# Nanobody design against a FixH family protein

The target is a FixH family protein from a Deltaproteobacteria bacterium.

Target sequence: MTSRLLLLIPLSPLVACGPEAPATIVSAWSESGAALLSLDADTVSLGHDTLTLTVHDEVGEGLVGLSLTIEATMPDMGHGEGSVEILEEGGGVYLLTTHLDMTGLWILDGVILGEPADPFLLAVEAW

Starting nanobody, numbered sequentially: QVQLVESGGGLVQAGGSLRLSCAASGRGFDTYIMGWFRQAPGKERDIVAAISMSSGRTYYADSVKGRFTISRDNAKNTVYLQMNSLKPEDTAVYYCNAQGIVIDDGGPGSSWGQGTQVTVSS

Predicted structure:
Amino acid sequence: MTSRLLLLIPLSPLVACGPEAPATIVSAWSESGAALLSLDADTVSLGHDTLTLTVHDEVGEGLVGLSLTIEATMPDMGHGEGSVEILEEGGGVYLLTTHLDMTGLWILDGVILGEPADPFLLAVEAW
Amino acid sequence: QVQLVESGGGLVQAGGSLRLSCAASGRGFDTYIMGWFRQAPGKERDIVAAISMSSGRTYYADSVKGRFTISRDNAKNTVYLQMNSLKPEDTAVYYCNAQGIVIDDGGPGSSWGQGTQVTVSS
Repeated sequence: MTSRLLLLIPLSPLVACGPEAPATIVSAWSESGAALLSLDADTVSLGHDTLTLTVHDEVGEGLVGLSLTIEATMPDMGHGEGSVEILEEGGGVYLLTTHLDMTGLWILDGVILGEPADPFLLAVEAW
Repeated sequence: QVQLVESGGGLVQAGGSLRLSCAASGRGFDTYIMGWFRQAPGKERDIVAAISMSSGRTYYADSVKGRFTISRDNAKNTVYLQMNSLKPEDTAVYYCNAQGIVIDDGGPGSSWGQGTQVTVSS
């Protein structure tokens, strides 16, 4: 198990008989440093899946009304086809709908649109 | 407040080698994936290589496979990029990037280094 699980995350409601793992938040700052972008998981299923992206400013306030683009690409082999659709849910929360067609590491190469544009990068593994 | 410190860029003749280093430091951020990206003038920033800090699994762009090697030193939160058999098309600003698990907000920070120029002359 290579996942880094930290005790920062509040426990979800009980969902199974076994021990519940804390939610994994994987994050990166935008290029400008104005935004912290976080995912609620570091993996997605092959084909269709969803992730929650949260976007906060430097003081922890959710950034609403952003125009975002995300391209999904694989650094290995260069063969995968992927897409990400984005729906704003409010409060700095954005639902990502992923369609990734190969197992492996995918780079989510994103841009917060604006003047200037503010790039960011996140990664997930598809299984 | 993550800080990334890069070194190792420079001017080199085609066929030569360079080794880049990037150290991640700061509280509130524990690195999960570190990587190298590059941007040539007038082009978009492209991934070069990445490494999982937990598993050591490596990922390479096709254009650098067999010539570049990424490695890690977890005790220092540092990654290295050994670049061999350099070509003029490798000329770019190379950026280090870290993706991590936030332990606290850490205040203002950056997941990117400032960039280091690599110039490969023919």

All structures and binding outcomes here are predictions from modelled interfaces, not measurements.

## 1. Tyr59Asn + Gln99Trp

Is binding enhanced by Tyr59Asn + Gln99Trp?

Result: No, predicted binding is greatly diminished.

In the starting nanobody, CDR2 Tyr59 rests against target Pro75, Asp76 and Leu105 and hydrogen-bonds to Glu125. CDR3 Gln99 contacts target Val26, Leu122 and Ala123, hydrogen-bonding to the Ala123 backbone. The candidate has no reliable pose; asparagine may be too short, or tryptophan too bulky.

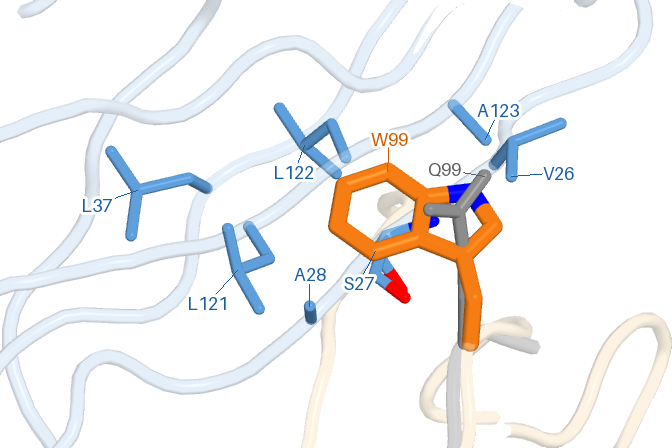
Gln99Trp overlaid on the earlier pose, with the old side chain gray, the new one orange, and target residues including Val26, Leu122 and Ala123 blue. Throughout, dashed lines are the polar contacts of just the one model drawn; the text goes by what most predictions agree on, which may be fewer bonds.

## 2. Arg57His + Ser110Arg

Could Arg57His + Ser110Arg boost binding?

Result: No, it is predicted to reduce binding sharply.

CDR2 Arg57 forms a salt bridge with target Glu125, while CDR3 Ser110 grazes target Trp29. Shorter, mostly neutral histidine probably loses the bridge, and arginine may crowd Trp29, but the candidate's placement is uncertain.

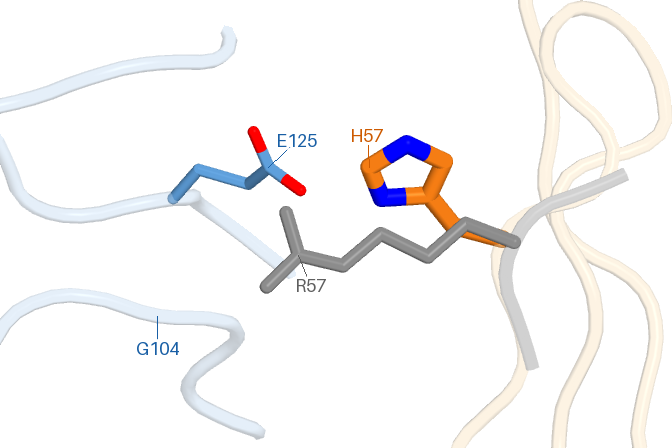
Arg57His overlaid on the earlier pose, near target Gly104 and Glu125.

## 3. Tyr32Ile + Ser54Asp

Up, down, or flat: binding after Tyr32Ile + Ser54Asp?

Result: Far down, in the prediction.

CDR1 Tyr32 touches target Val26 and hydrogen-bonds to Asp42; CDR2 Ser54 has no stable partner. Isoleucine cannot make that bond, and aspartate adds negative charge against an acidic target. Without a dependable pose, either could be responsible.

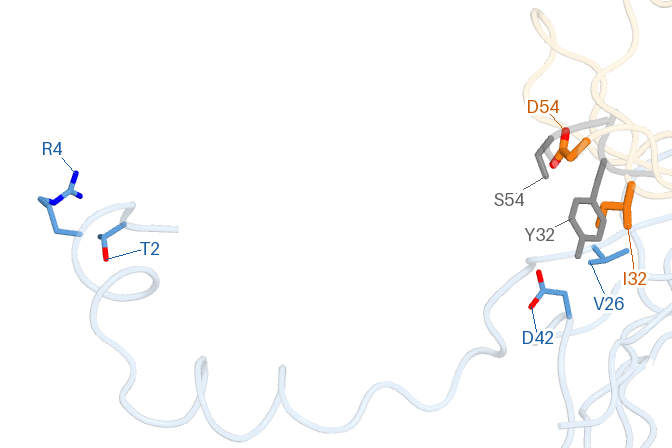
Tyr32Ile + Ser54Asp with target Arg4, Val26 and Asp42.

## 4. Ser54Tyr + Gly109Ala

What does Ser54Tyr + Gly109Ala do to binding?

Result: Decline, predicted to be large.

Binder Ser54 lacks a lasting contact, and CDR3 Gly109 only brushes target Trp29 and Gly33, so contacts explain little. No convincing complex emerges; the loop may need glycine's flexibility.

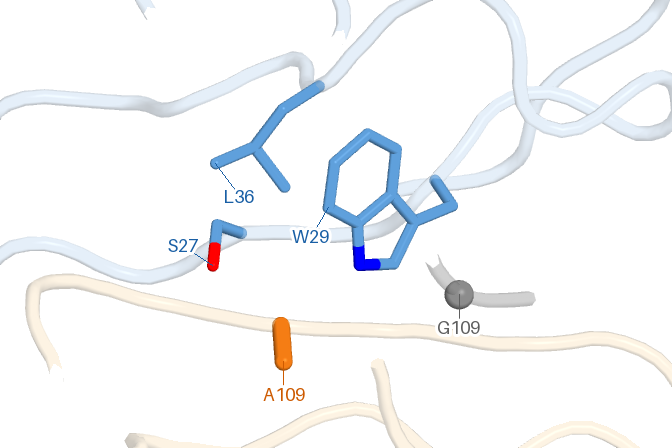
Gly109Ala overlaid on the earlier pose, near target Trp29 and Leu36.

## 5. Val102Ile + Ser110Asp

Does Val102Ile + Ser110Asp weaken binding?

Result: Yes, it is predicted to.

CDR3 Val102 sits against target Leu36, and binder Ser110 skims target Trp29. The new contacts are unresolved, but an extra methyl group could fit poorly, or aspartate could be costly to bury.

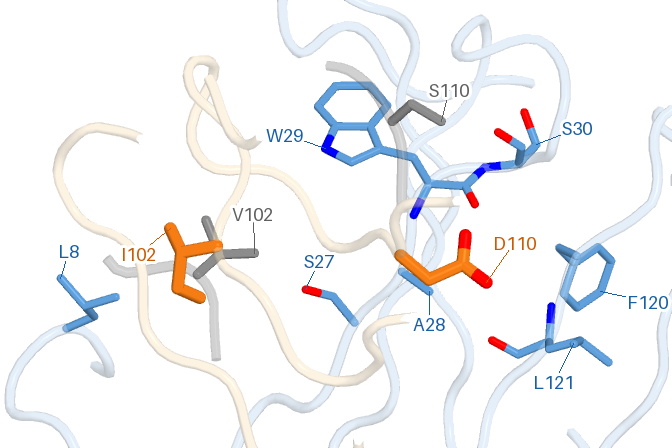
Val102Ile + Ser110Asp overlaid on the earlier pose, near target Ser27, Trp29 and Phe120.

## 6. Tyr59Glu + Gly109His

Is Tyr59Glu + Gly109His an improvement over the current lead?

Result: No, modelled binding takes a large step backward.

Glutamate removes the binder ring lying on target Pro75 and Leu105, and may repel target Asp76 and Glu125. Histidine adds bulk where glycine approaches target Trp29. No trustworthy pose confirms either explanation.

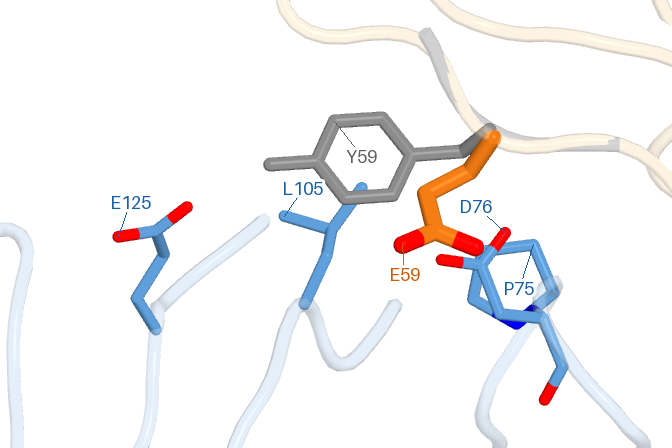
Tyr59Glu overlaid on the earlier pose, near target Pro75, Asp76, Leu105 and Glu125.

## 7. Ser55Thr + Gln99Leu

Is binding enhanced by Ser55Thr + Gln99Leu?

Result: No, predicted binding is diminished.

CDR2 Ser55 has no consistent target contact. Leucine roughly matches binder Gln99 in size but lacks its amide, so it plausibly loses the bond to target Ala123. The new arrangement remains uncertain.

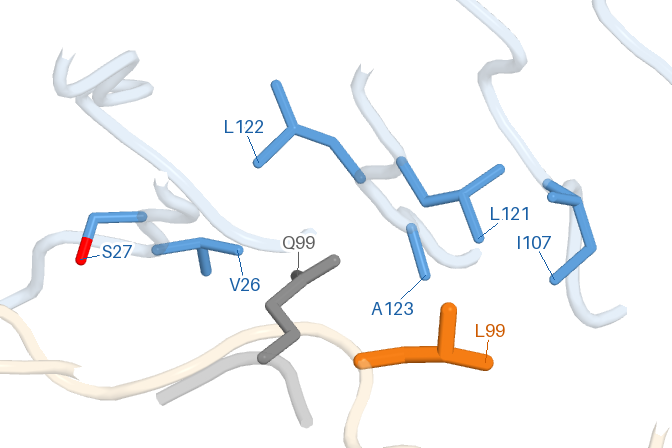
Gln99Leu with target Val26, Leu122 and Ala123.

## 8. Arg57Ala + Ser111Asn

Could Arg57Ala + Ser111Asn boost binding?

Result: No, it is expected to reduce binding.

Alanine cannot keep the salt bridge to target Glu125. CDR3 Ser111 nestles against target Ala28 and hydrogen-bonds to the Trp29 backbone, where asparagine may be too large. The candidate cannot be placed reliably.

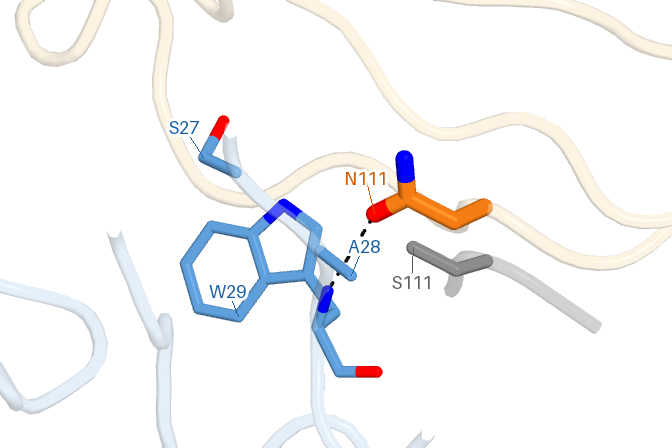
Ser111Asn with target Ser27, Ala28 and Trp29.

## 9. Gly100Asp + Ile101Tyr

Up, down, or flat: binding after Gly100Asp + Ile101Tyr?

Result: Steeply down, as computed.

CDR3 Gly100 pairs backbone to backbone with Ser27 on a target strand, while binder Ile101 hardly reaches target Ile25. Larger side chains may disrupt this close pairing, though there is no firm pose to inspect.

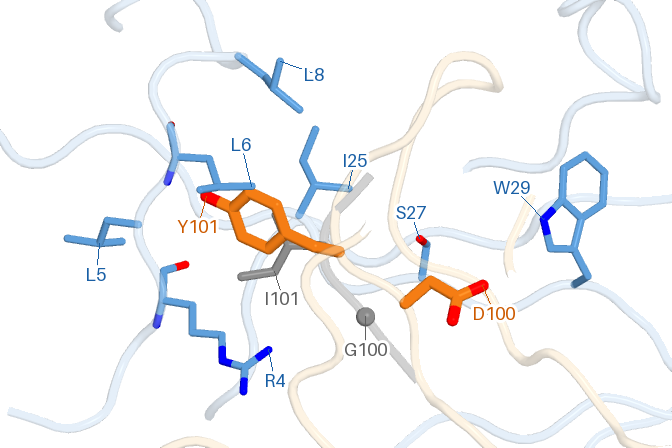
Gly100Asp + Ile101Tyr overlaid on the earlier pose, near target Ile25 and Ser27.

## 10. Tyr32Val + Ile101Thr

What does Tyr32Val + Ile101Thr do to binding?

Result: Improvement, predicted to be large. This candidate replaces the starting nanobody as the current lead.

Binder Val32 keeps contact with target Val26 but gives up Asp42. Binder Thr101 gains a hydrogen bond to the target Ile25 backbone, possibly securing CDR3 along the strand.

Elsewhere, binder Val2 and Phe29 now meet target Trp29, binder Tyr59 presses against target Glu125, and binder Pro108 leaves target Glu58. Neither mutation can be credited alone.

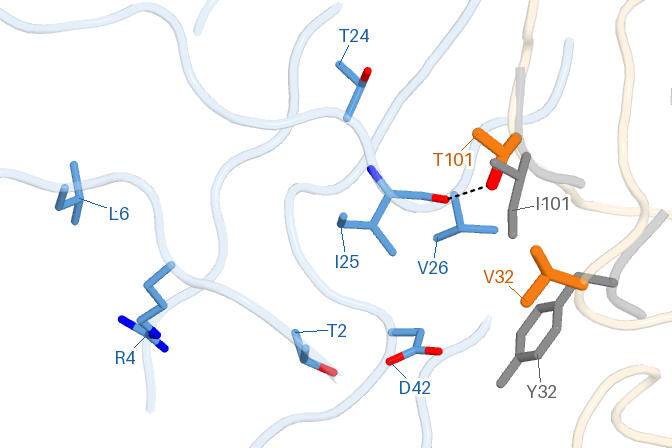
Tyr32Val + Ile101Thr with target Ile25, Val26 and Asp42.

## 11. Gln99Glu + Gly109Lys

Does Gln99Glu + Gly109Lys weaken binding?

Result: Yes, severely, according to the prediction.

In the current lead, Gln99 lies against target Leu121, Leu122 and Ala123, still bonded to the Ala123 backbone. Glutamate keeps the shape but brings charge to a hydrophobic patch and cannot donate a hydrogen bond. Lysine may also crowd target Trp29. No clear pose emerges.

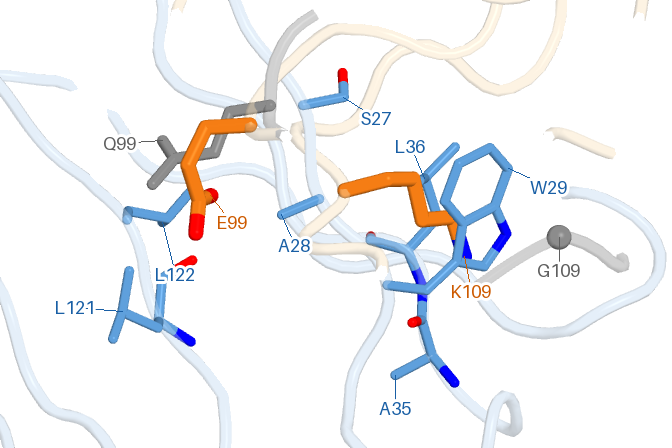
Gln99Glu + Gly109Lys overlaid on the earlier pose, near target Trp29, Leu121 and Leu122.

## 12. Val102Phe + Ser110Phe

Is Val102Phe + Ser110Phe an improvement over the current lead?

Result: No, it is a major predicted setback.

Binder Val102 now contacts target Trp29 and Leu36, with binder Ser110 at the fringe of Trp29. Two added rings may overfill this space, although their positions are uncertain.

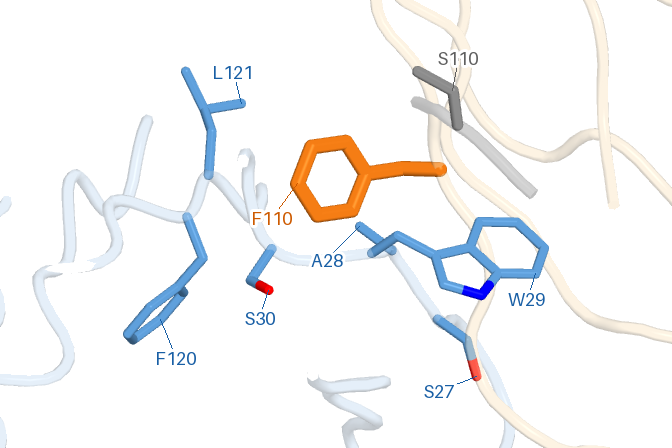
Ser110Phe overlaid on the earlier pose, near target Trp29 and Phe120.

## 13. Tyr59Gln + Gln99Val

Is binding enhanced by Tyr59Gln + Gln99Val?

Result: No, computed binding is much diminished.

The current lead's Tyr59 contacts target Gly104 and Leu105 and hydrogen-bonds to Glu125. Removing its ring along with the binder's Gln99 amide probably loosens two anchors at once. The candidate finds no dependable fit.

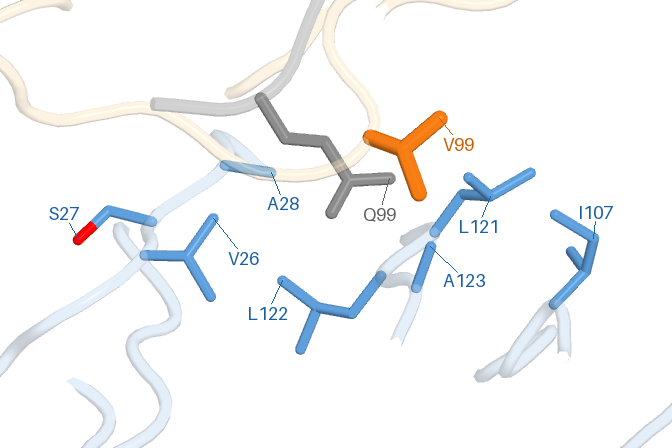
Gln99Val overlaid on the earlier pose, near target Leu121, Leu122 and Ala123.

## 14. Asn97Phe + Thr101Ile

Could Asn97Phe + Thr101Ile boost binding?

Result: Yes, it is predicted to, and it becomes the current lead.

CDR3 Asn97 scarcely reaches target Leu121, whereas phenylalanine packs against it, a good hydrophobic match. Restoring binder Ile101 gives up the bond to target Ile25, so that bond appears dispensable here. The ring is a plausible source of the gain, but is not tested alone.

Binder Arg45 switches its salt bridge from target Glu31 to Asp109, and binder Tyr59 and Lys65 gain contacts with target Asp76. Binder Val32 and Arg57 lose touch with target Val26 and Trp127, respectively.

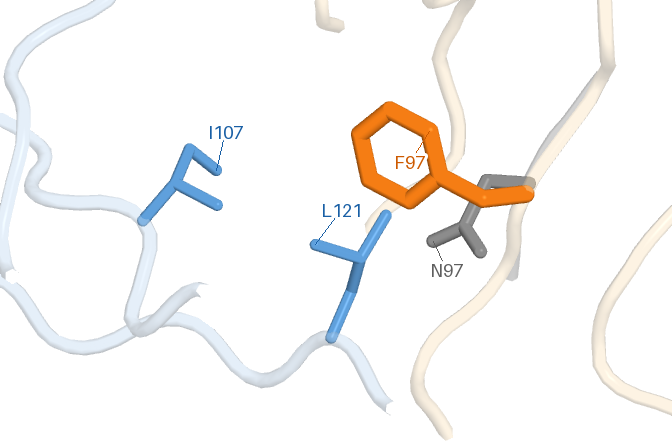
Asn97Phe with target Ile107 and Leu121.

## 15. Gln99Thr + Pro108Tyr

Up, down, or flat: binding after Gln99Thr + Pro108Tyr?

Result: Far down, as modelled.

Threonine keeps contact with target Leu122 but loses Val26 and Ala123, including the backbone hydrogen bond. CDR3 Tyr108 retains proline's contact with target Glu58 and adds Trp29, while binder Lys65 loses its bond to target Asp76. The added packing apparently cannot offset these losses.

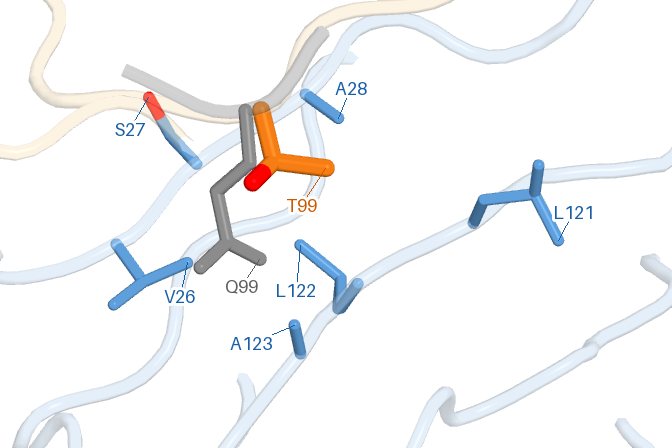
Gln99Thr with target Val26, Leu122 and Ala123.

## 16. Gln99Val + Pro108Ile

What does Gln99Val + Pro108Ile do to binding?

Result: Decline, predicted to be steep.

Valine's side chain cannot hydrogen-bond to target Ala123, and replacing the proline beside target Glu58 may loosen CDR3. Both are inferences, since no reliable pose is found.

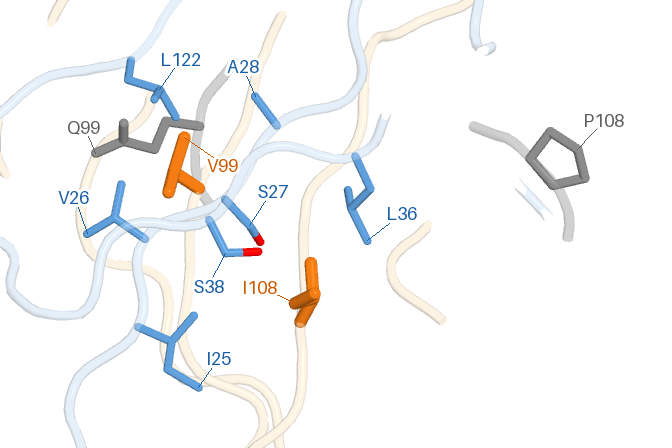
Gln99Val + Pro108Ile with target Val26, Leu36 and Leu122.

## What the target favors

Candidate 14 is the best overall, with far better predicted binding than the start. Its net mutations are Tyr32Val + Asn97Phe.

Final sequence: QVQLVESGGGLVQAGGSLRLSCAASGRGFDTVIMGWFRQAPGKERDIVAAISMSSGRTYYADSVKGRFTISRDNAKNTVYLQMNSLKPEDTAVYYCFAQGIVIDDGGPGSSWGQGTQVTVSS

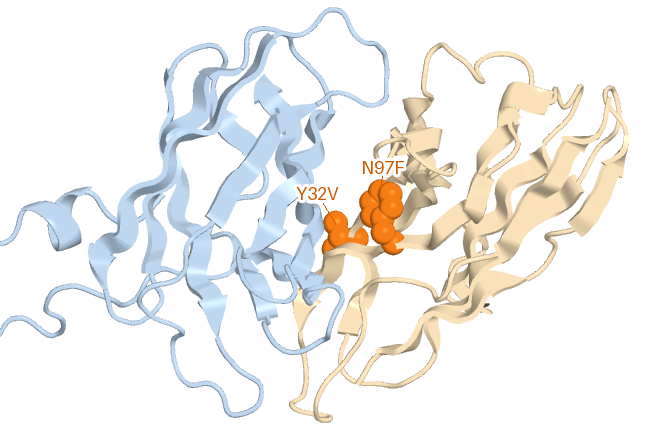
The final complex, target pale blue and binder pale orange, with Val32 and Phe97 as orange spheres.

The predictions favor a CDR3 that hydrogen-bonds to the target backbone: Gln99 to target Ala123, Gly100 to target Ser27, and small, polar Ser111 to target Trp29. They also favor hydrophobic cover. Binder Phe37, Phe97 and Trp112 surround target Leu121, binder Val2 and Phe29 meet target Trp29, and compact binder Val102 rests on target Leu36.

Binder Tyr59 supplies a ring for target Pro75 and Leu105 and a hydroxyl for Glu125, while binder Arg45 complements target Asp109. The top designs carry valine at binder position 32, though its own contribution is unclear.

The predictions argue against replacing binder Gln99, Tyr59 or, in the starting design, Arg57. They also discourage added bulk or charge at binder positions 54, 100, 102 and 109 to 111. Because every mutation comes paired with another, these cautions are tentative, and best supported at Gln99, where every candidate with a replacement fares worse.